The starting design was a 93-residue minibinder against a bacterial spore germination immunoglobulin-like domain-containing protein from Paracoccus lutimaris.

Target sequence: MLSAAQAGMAGGCPPGSQPVELTLPRVPGAAEIIGLDVMTGPVSSAGSVTILTRDGTVLASASGHGGSGAQARLSFQFALPATAADNARLSLCIAVLDPRRPDGSPGLLEVAAFLD

Starting binder: EKRILAFKLGGKDKSVEIDDLRSVFKEFREIQKKEPDEKYAINILIRLLLSFIRKTFPDIDISYSDLDKLYNYFFYAFQKDDGRHKLKAKIIQ

The two are predicted to dock like this:
């Protein structure tokens, strides 16, 4: 019965993505770039990693790398604007998808955020 | 593990494997060891990165705004790959 909006209240994430919340070491300056490292299982070129705000706005995305049957874990480095953070809190939804995986989603293994 | 650098160029999402940038990073590291003028060494890095981007994405016109954002992000990636230095440099126009 619960709608997707009700299940995602207070910053929940839409289906297919996972909530991620990080505390930055300080408040980023307005012109600063927030580095975001996202480690995933193997994601083929048909797959993707998408970074969203909690309200569903896409901040960044990247295709996977590798052919059919990709076997290497991937580590994606994204650049996010300082406005992605609320003070020192970074609240995101991250989707890791690969329609070519026979056994399901590649998996979101680790997320880290960095400032200069 | 494969490391992917993801960014926007000309308003479009692009990505490269960091292994494709390793020759650029290796060359920059050697220049840093030999060159006491940090500004000169950074300018060489900018030229190498621009050459790499033009070869990799030949259909995209690169604006100064794109170059500034790319330089800062690639410099961030270089610092992480090198593991040590925090070179806080801006593109000088």
């Amino acid at each position: 019965m619960l709608s997707a909006a009700q299940a995602g209240m207070a910053g929940g994430c839409p289906p297919g993505s996972q909530p991620v919340e990080l505390t930055l070491p300080r408040v980023p300056g307005a012109a600063e770039i927030i580095g975001l490292d996202v480690m995933t299982g193997p994601v083929s070129s048909a797959g993707s990693v998408t970074i969203l705000t909690r309200d569903g706005t896409v901040l960044a995305s990247a295709s996977g790398h590798g052919g059919s049957g990709a076997q290497a874990r991937l580590s994606f480095q994204f650049a996010l604007p300082a406005t992605a953070a609320d003070n020192a809190r970074l609240s995101l939804c991250i989707a890791v998808l690969d329609p070519r995986r026979p056994d399901g989603s590649p998996g979101l293994l680790e997320v880290a955020a960095f400032l200069d | 593990e494969k490391r992917i650098l993801a960014f926007k160029l000309g308003g479009k999402d692009k990505s490269v494997e960091i292994d494709d940038l390793r020759s650029v990073f290796k060359e920059f590291r050697e220049i840093q060891k030999k060159e006491p003028d940090e500004k000169y060494a950074i300018n060489i890095l900018i030229r190498l990165l621009l050459s790499f981007i033009r070869k990799t994405f030949p259909d995209i016109d690169i604006s100064y705004s794109d170059l500034d954002k790319l330089y800062n992000y690639f410099f961030y990636a270089f610092q992480k790959d090198d593991g040590r230095h925090k070179l806080k440099a801006k593109i000088i126009q």

All structures and outcomes here are computed predictions that have not been verified by experiment. Residues belong to the binder unless marked as the target's.

The binder's first strand and the loop before it paired with the target strand carrying S75 and Q77, through backbone hydrogen bonds from K2, I4 and A6. Its second strand met target S61 and H65, and its third helix lay against target D37, Q77 to A79 and F114.

The first variant combined R3→Q, K8→I and E17→K. R3 had hydrogen-bonded to target Q77, K8 had grazed target L59, and E17 had rested on target H65. Predicted affinity decreased sharply. No reliable binding pose emerged, so the loss could not be traced to one mutation.

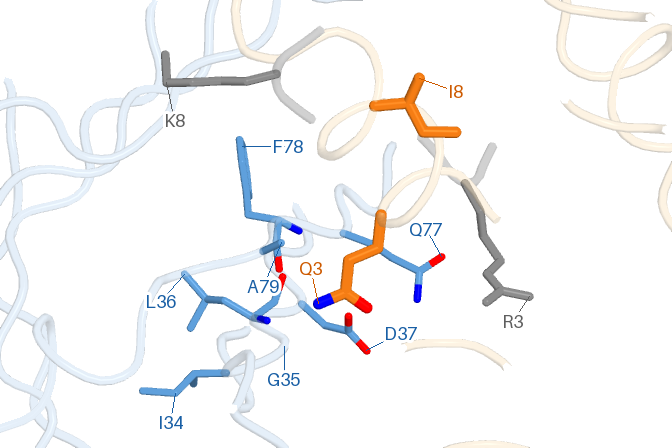
R3→Q and K8→I overlaid on the earlier pose near target D37 and Q77, with old side chains gray, new ones orange and target residues blue. Dashes in these pictures mark polar contacts in a single prediction; a bond that most other predictions lack is treated as absent in the text.

Next came K2→L, D13→N and E17→N. K2 had lain against target A72 and L74, D13 had hydrogen-bonded to target S61, and E17 had touched target H65. The variant came out far behind in the prediction. It too lacked a dependable pose, and the starting design remained the current lead.

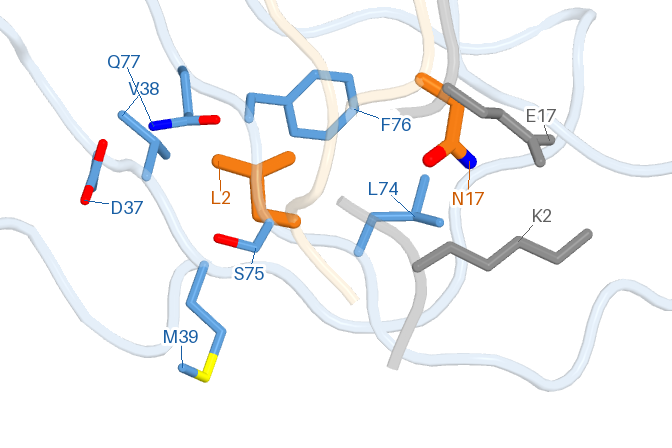
K2→L and E17→N overlaid on the earlier pose, with target L74 to Q77.

D13→H replaced the hydrogen-bond partner of target S61, while I42→K altered a second-helix residue with no lasting target contact. Predicted affinity increased greatly, and both mutations were carried forward. H13 packed against target A60 and S61, whereas K42 stayed clear of the interface. A ring may suit these small residues better than a carboxylate, although an indirect contribution from K42 could not be excluded.

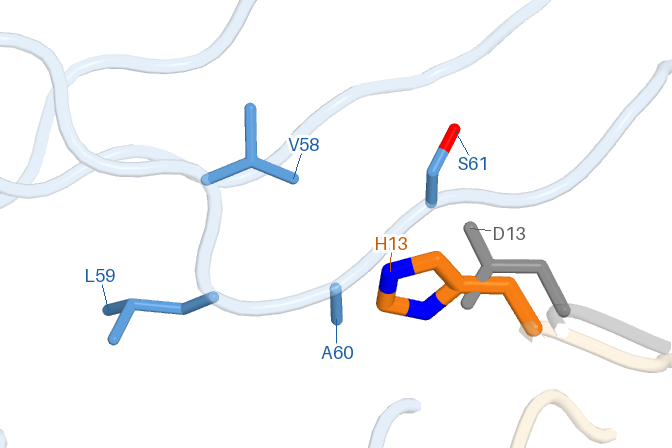
D13→H beside target V58 to S61.

Another variant carried A6→G, A77→P and K80→W. A6 had paired with target Q77 and packed on target F78, A77 had brushed target Q77, and K80 had formed a salt bridge with target D37. It fell far behind in the prediction, with no credible pose. Glycine can loosen a strand and proline can break a helix, so either may have contributed, as may the lost charge.

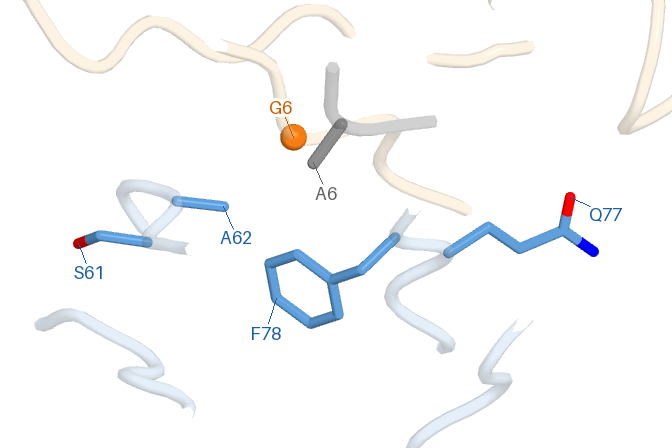
A6→G near target A62, Q77 and F78.

H13→S removed the ring lying on target A60 and S61, and K90→F replaced a loop lysine that rested on target A112. Modelled affinity decreased steeply, and the binder could not be placed reliably. This fitted a useful role for H13, though F90 might equally have been responsible.

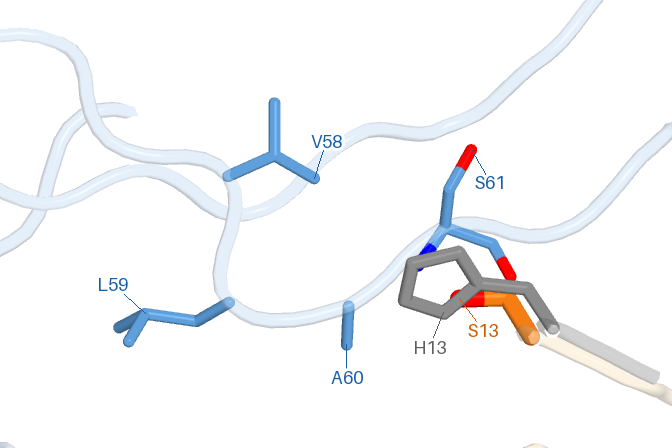
H13→S overlaid on the earlier pose beside target V58 to S61.

K2→R, R3→P and L70→I were tested together. K2 had packed on target H65 and L74, while R3 had only skimmed target S75 and Q77, and L70 target I33 and A79. The prediction put this variant far behind. No convincing pose was found, possibly because proline, which lacks a backbone NH, distorted the pairing strand.

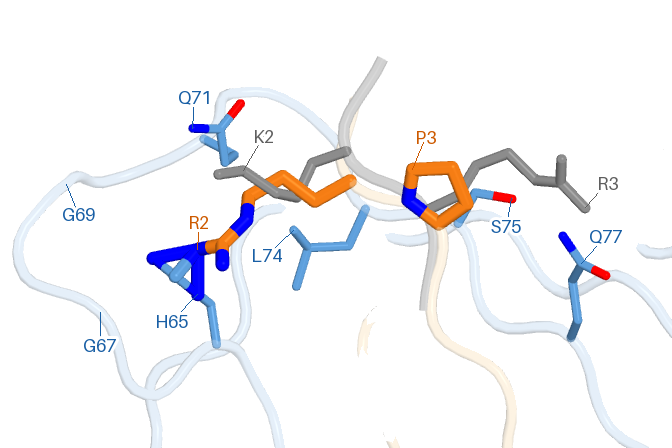
K2→R and R3→P near target H65, L74, S75 and Q77.

L70→Y alone changed the helix residue that had scarcely reached target I33 and A79. It came out far ahead in the prediction and became the current lead. Y70 packed against both residues, and R3 gained a salt bridge with target D37. The larger ring probably filled space over this hydrophobic patch that leucine had left open.

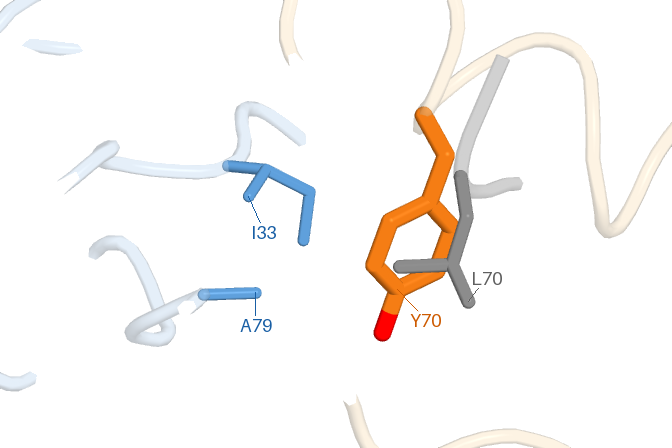
L70→Y beside target I33 and A79.

The following variant joined K2→Q, L5→S and Y76→F. K2 had contacted target H65 and L74, L5 had packed on target Q77, and Y76 had hydrogen-bonded to target D37 while lying against target Q77 and F114. Predicted affinity decreased heavily. Without a trustworthy pose, the missing hydroxyl of Y76 and the smaller side chain at position 5 were only possible causes.

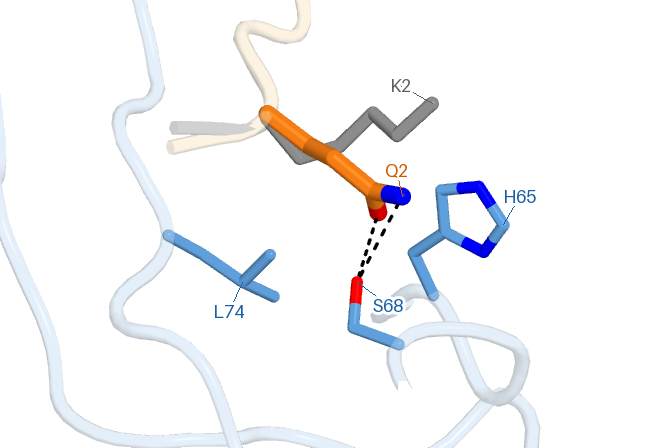
K2→Q near target H65, S68 and L74.

Y76→R replaced that same tyrosine, alongside H85→E and K88→Q at loop positions without stable target contacts. The variant came out behind in the prediction. R76 formed a salt bridge with target D37 and still met target F114, but neither it nor L5 packed on target Q77 any longer. A charge pair may not have compensated for the ring's broader coverage, though the loop mutations could also have mattered.

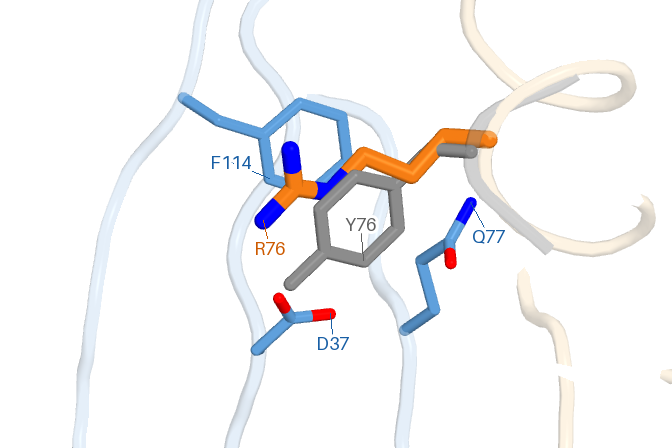
Y76→R with target D37, Q77 and F114.

Y73→F was paired with A77→V. Y73 had hydrogen-bonded to target Q77 and packed along target Q77 to A79, while A77 had just reached target Q77. Computed affinity decreased substantially. F73 kept the packing and added target I33, but the hydrogen bonds disappeared, as did the salt bridge from R3 to target D37. V77 added no contact, and its branched side chain may have sat poorly in the helix.

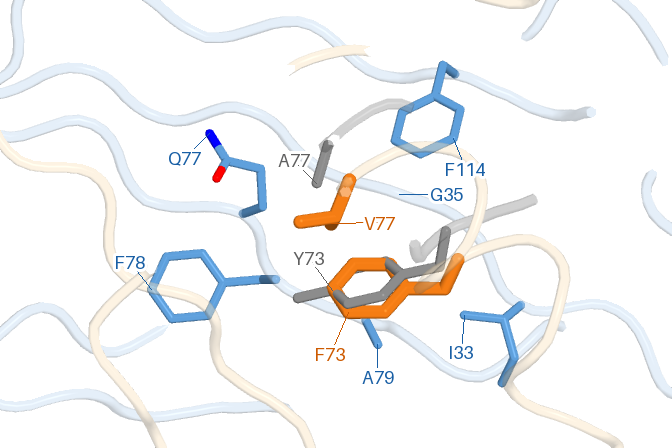
Y73→F and A77→V near target I33 and Q77 to A79.

L5→K and A77→I changed two residues facing target Q77, the first packed against it and the second in marginal contact. The result lay far behind in the prediction. No pose was dependable, but the outcome again suggested little tolerance for bulk at position 77, with the new charge at position 5 an alternative cause.

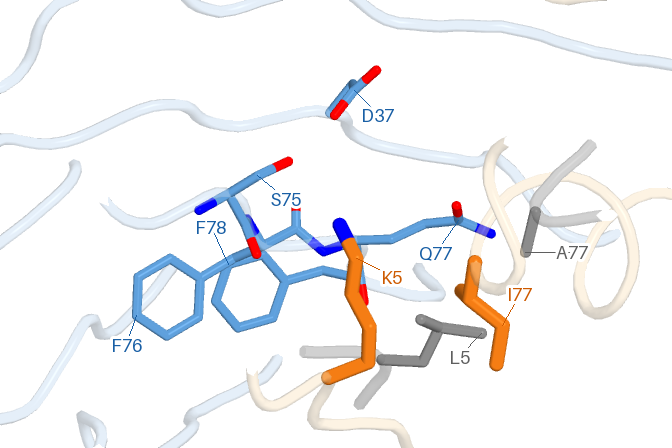
L5→K and A77→I overlaid on the earlier pose around target Q77.

I4→L altered a residue that packed on target G64 and F76 and paired with target S75 and Q77. Predicted affinity decreased. L4 retained the backbone bonds and its contact with target F76, but lost target G64, and the binder shifted. Isoleucine's branching close to the backbone probably suited both the strand and this site better.

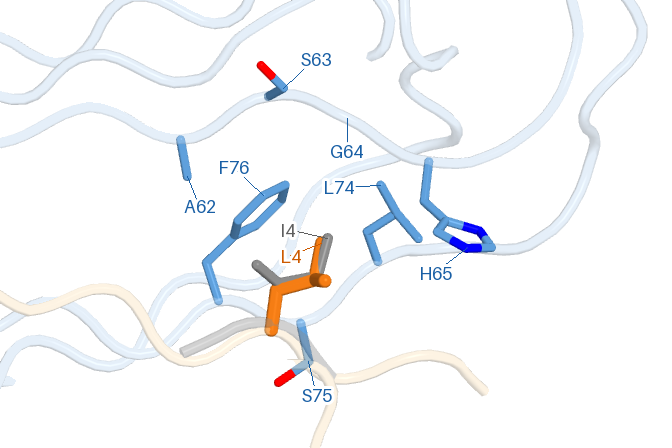
I4→L among target G64, H65 and F76.

E17→P, K69→P and Y73→F formed the next variant. E17 had hydrogen-bonded to target H65, K69 had grazed target A31 and I33, and Y73 had bonded to target Q77 and packed along target Q77 to A79. It came out ahead in the prediction, and all three mutations entered the current lead. P17 packed on target H65, P69 remained peripheral, and F73 reached target I33 while keeping its backbone bond to target Q77. A6 and S15 also gained contact with target A62, and H13 with target V58, suggesting closer seating. No mutation could be credited alone, but the hydroxyl at position 73 appeared dispensable here, casting more suspicion on A77→V in the earlier pair.

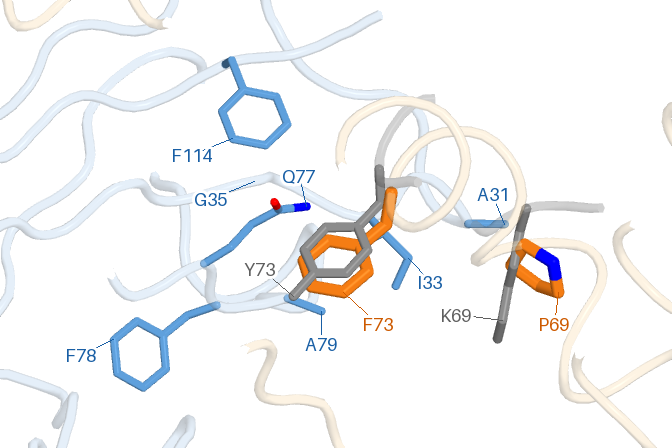
Y73→F and K69→P near target A31, I33 and Q77 to A79.

H85→E, K88→Q and K90→I changed the C-terminal loop, where H85 had no persistent contact, K88 had brushed target A112, and K90 target V111 and A112. Predicted affinity decreased by a wide margin. The binder moved, leaving Q88 and I90 just touching target F114, while R3 lost its salt bridge and I4 lost target G64 and H65. The loop's faint contacts did not explain so large an effect.

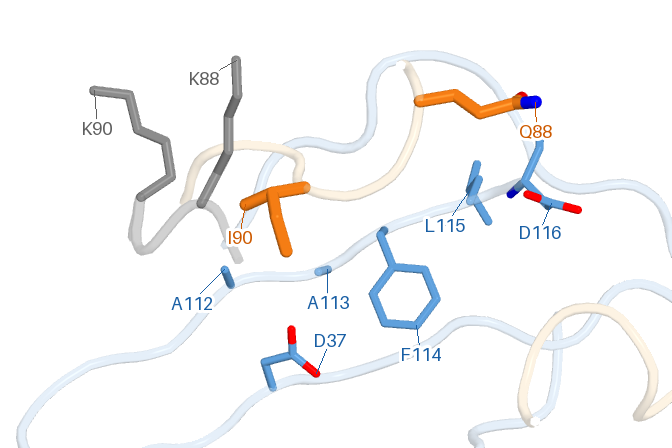
K90→I and K88→Q near target A112 to D116, with the old binder overlaid on the new pose.

A further variant combined K2→I, Y76→R and L87→P. K2 had packed on target G67 and L74 and paired with target S75, while Y76 and L87 had both contacted target D37. It finished far behind in the prediction. The pose changed, I2 and R76 held no lasting contacts, and P87 only skimmed target A112 to F114. Disturbing both the strand's end and the residues around target D37 probably unseated the binder.

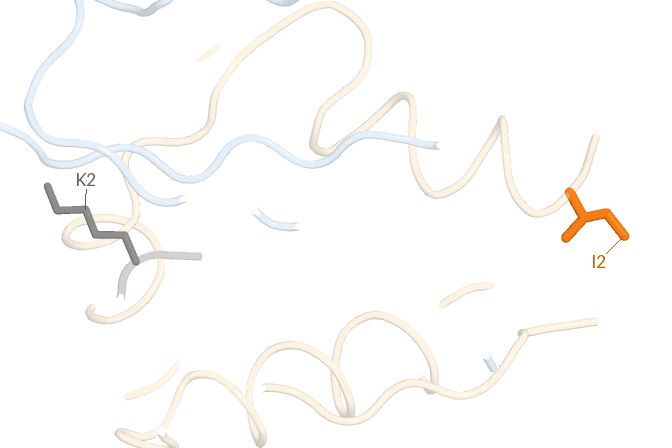
K2→I with the old binder overlaid on the new pose and no target residue near enough to draw.

K2→S and R3→T were combined with K88→Y. K2 had packed on target G67 and L74, R3 had bonded to target D37 and Q77, and K88 had grazed target A112. Modelled affinity decreased. S2 kept only its backbone pairing, T3 only its packing on target S75, and Y88 made no stable contact. K80 took up a salt bridge with target D37, but this apparently did not make up for the shorter side chains.

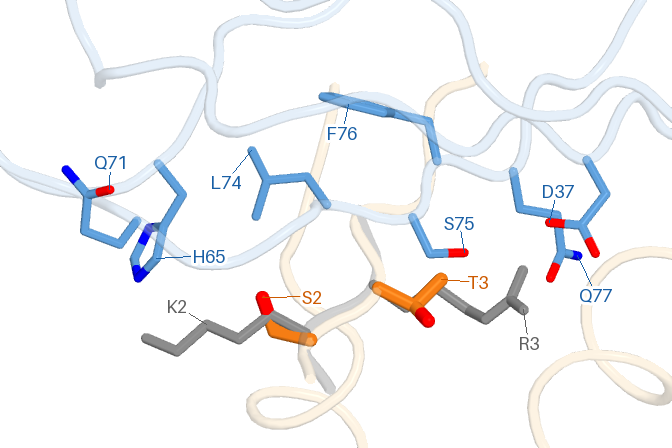
K2→S and R3→T near target D37, L74, S75 and Q77.

R3→N alone replaced the arginine that formed a salt bridge with target D37, hydrogen-bonded to target Q77 and packed on target S75. The variant came out far behind in the prediction. N3 kept only the packing, and although K80 again engaged target D37, I4 and A6 lost contacts. Arginine's reach and charge probably helped hold the strand in place.

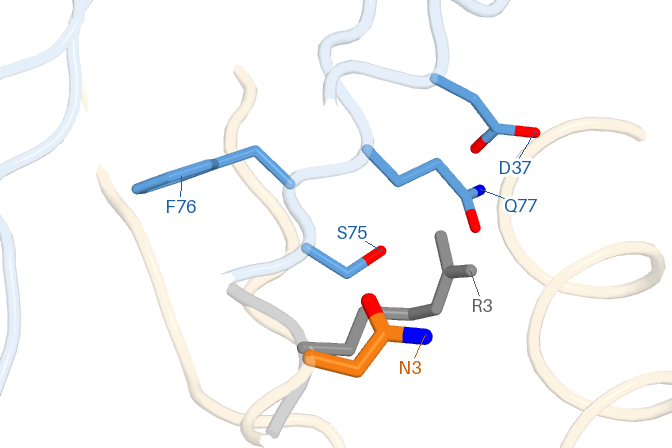
R3→N with target D37, S75 and Q77.

The best design overall carried D13→H, E17→P, I42→K, K69→P, L70→Y and Y73→F. It came out far ahead of the start in the prediction, with a confidently modelled interface.

Final binder: EKRILAFKLGGKHKSVPIDDLRSVFKEFREIQKKEPDEKYAKNILIRLLLSFIRKTFPDIDISYSDLDPYYNFFFYAFQKDDGRHKLKAKIIQ

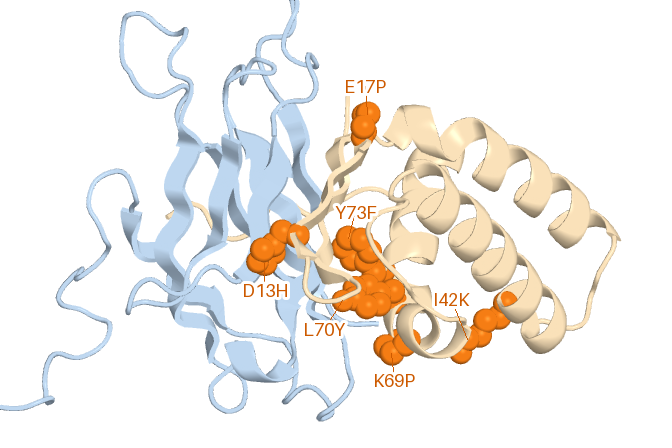
The final complex, with the target pale blue, the binder pale orange and side chains that differ from the start as orange spheres.

For this target, the predictions favor a strand at binder positions 2 to 6 paired with target S75 to A79, with arginine at 3 reaching target D37 and Q77 and isoleucine at 4 against target G64 and F76. They favor aromatic rings at 70 and 73 over target I33 and A79, and tyrosine at 76 spanning target D37, Q77 and F114. These were the clearest preferences, with single mutations supporting positions 3, 4 and 70. Combined mutations gave weaker support for histidine at 13 near target V58, proline at 17 against target H65, and retaining K2, L5 and the small A77. The predictions argue against shortening R3 or swapping I4 for leucine and, less certainly, against glycine or proline in the pairing strand, larger residues at 77, and replacing the C-terminal loop lysines.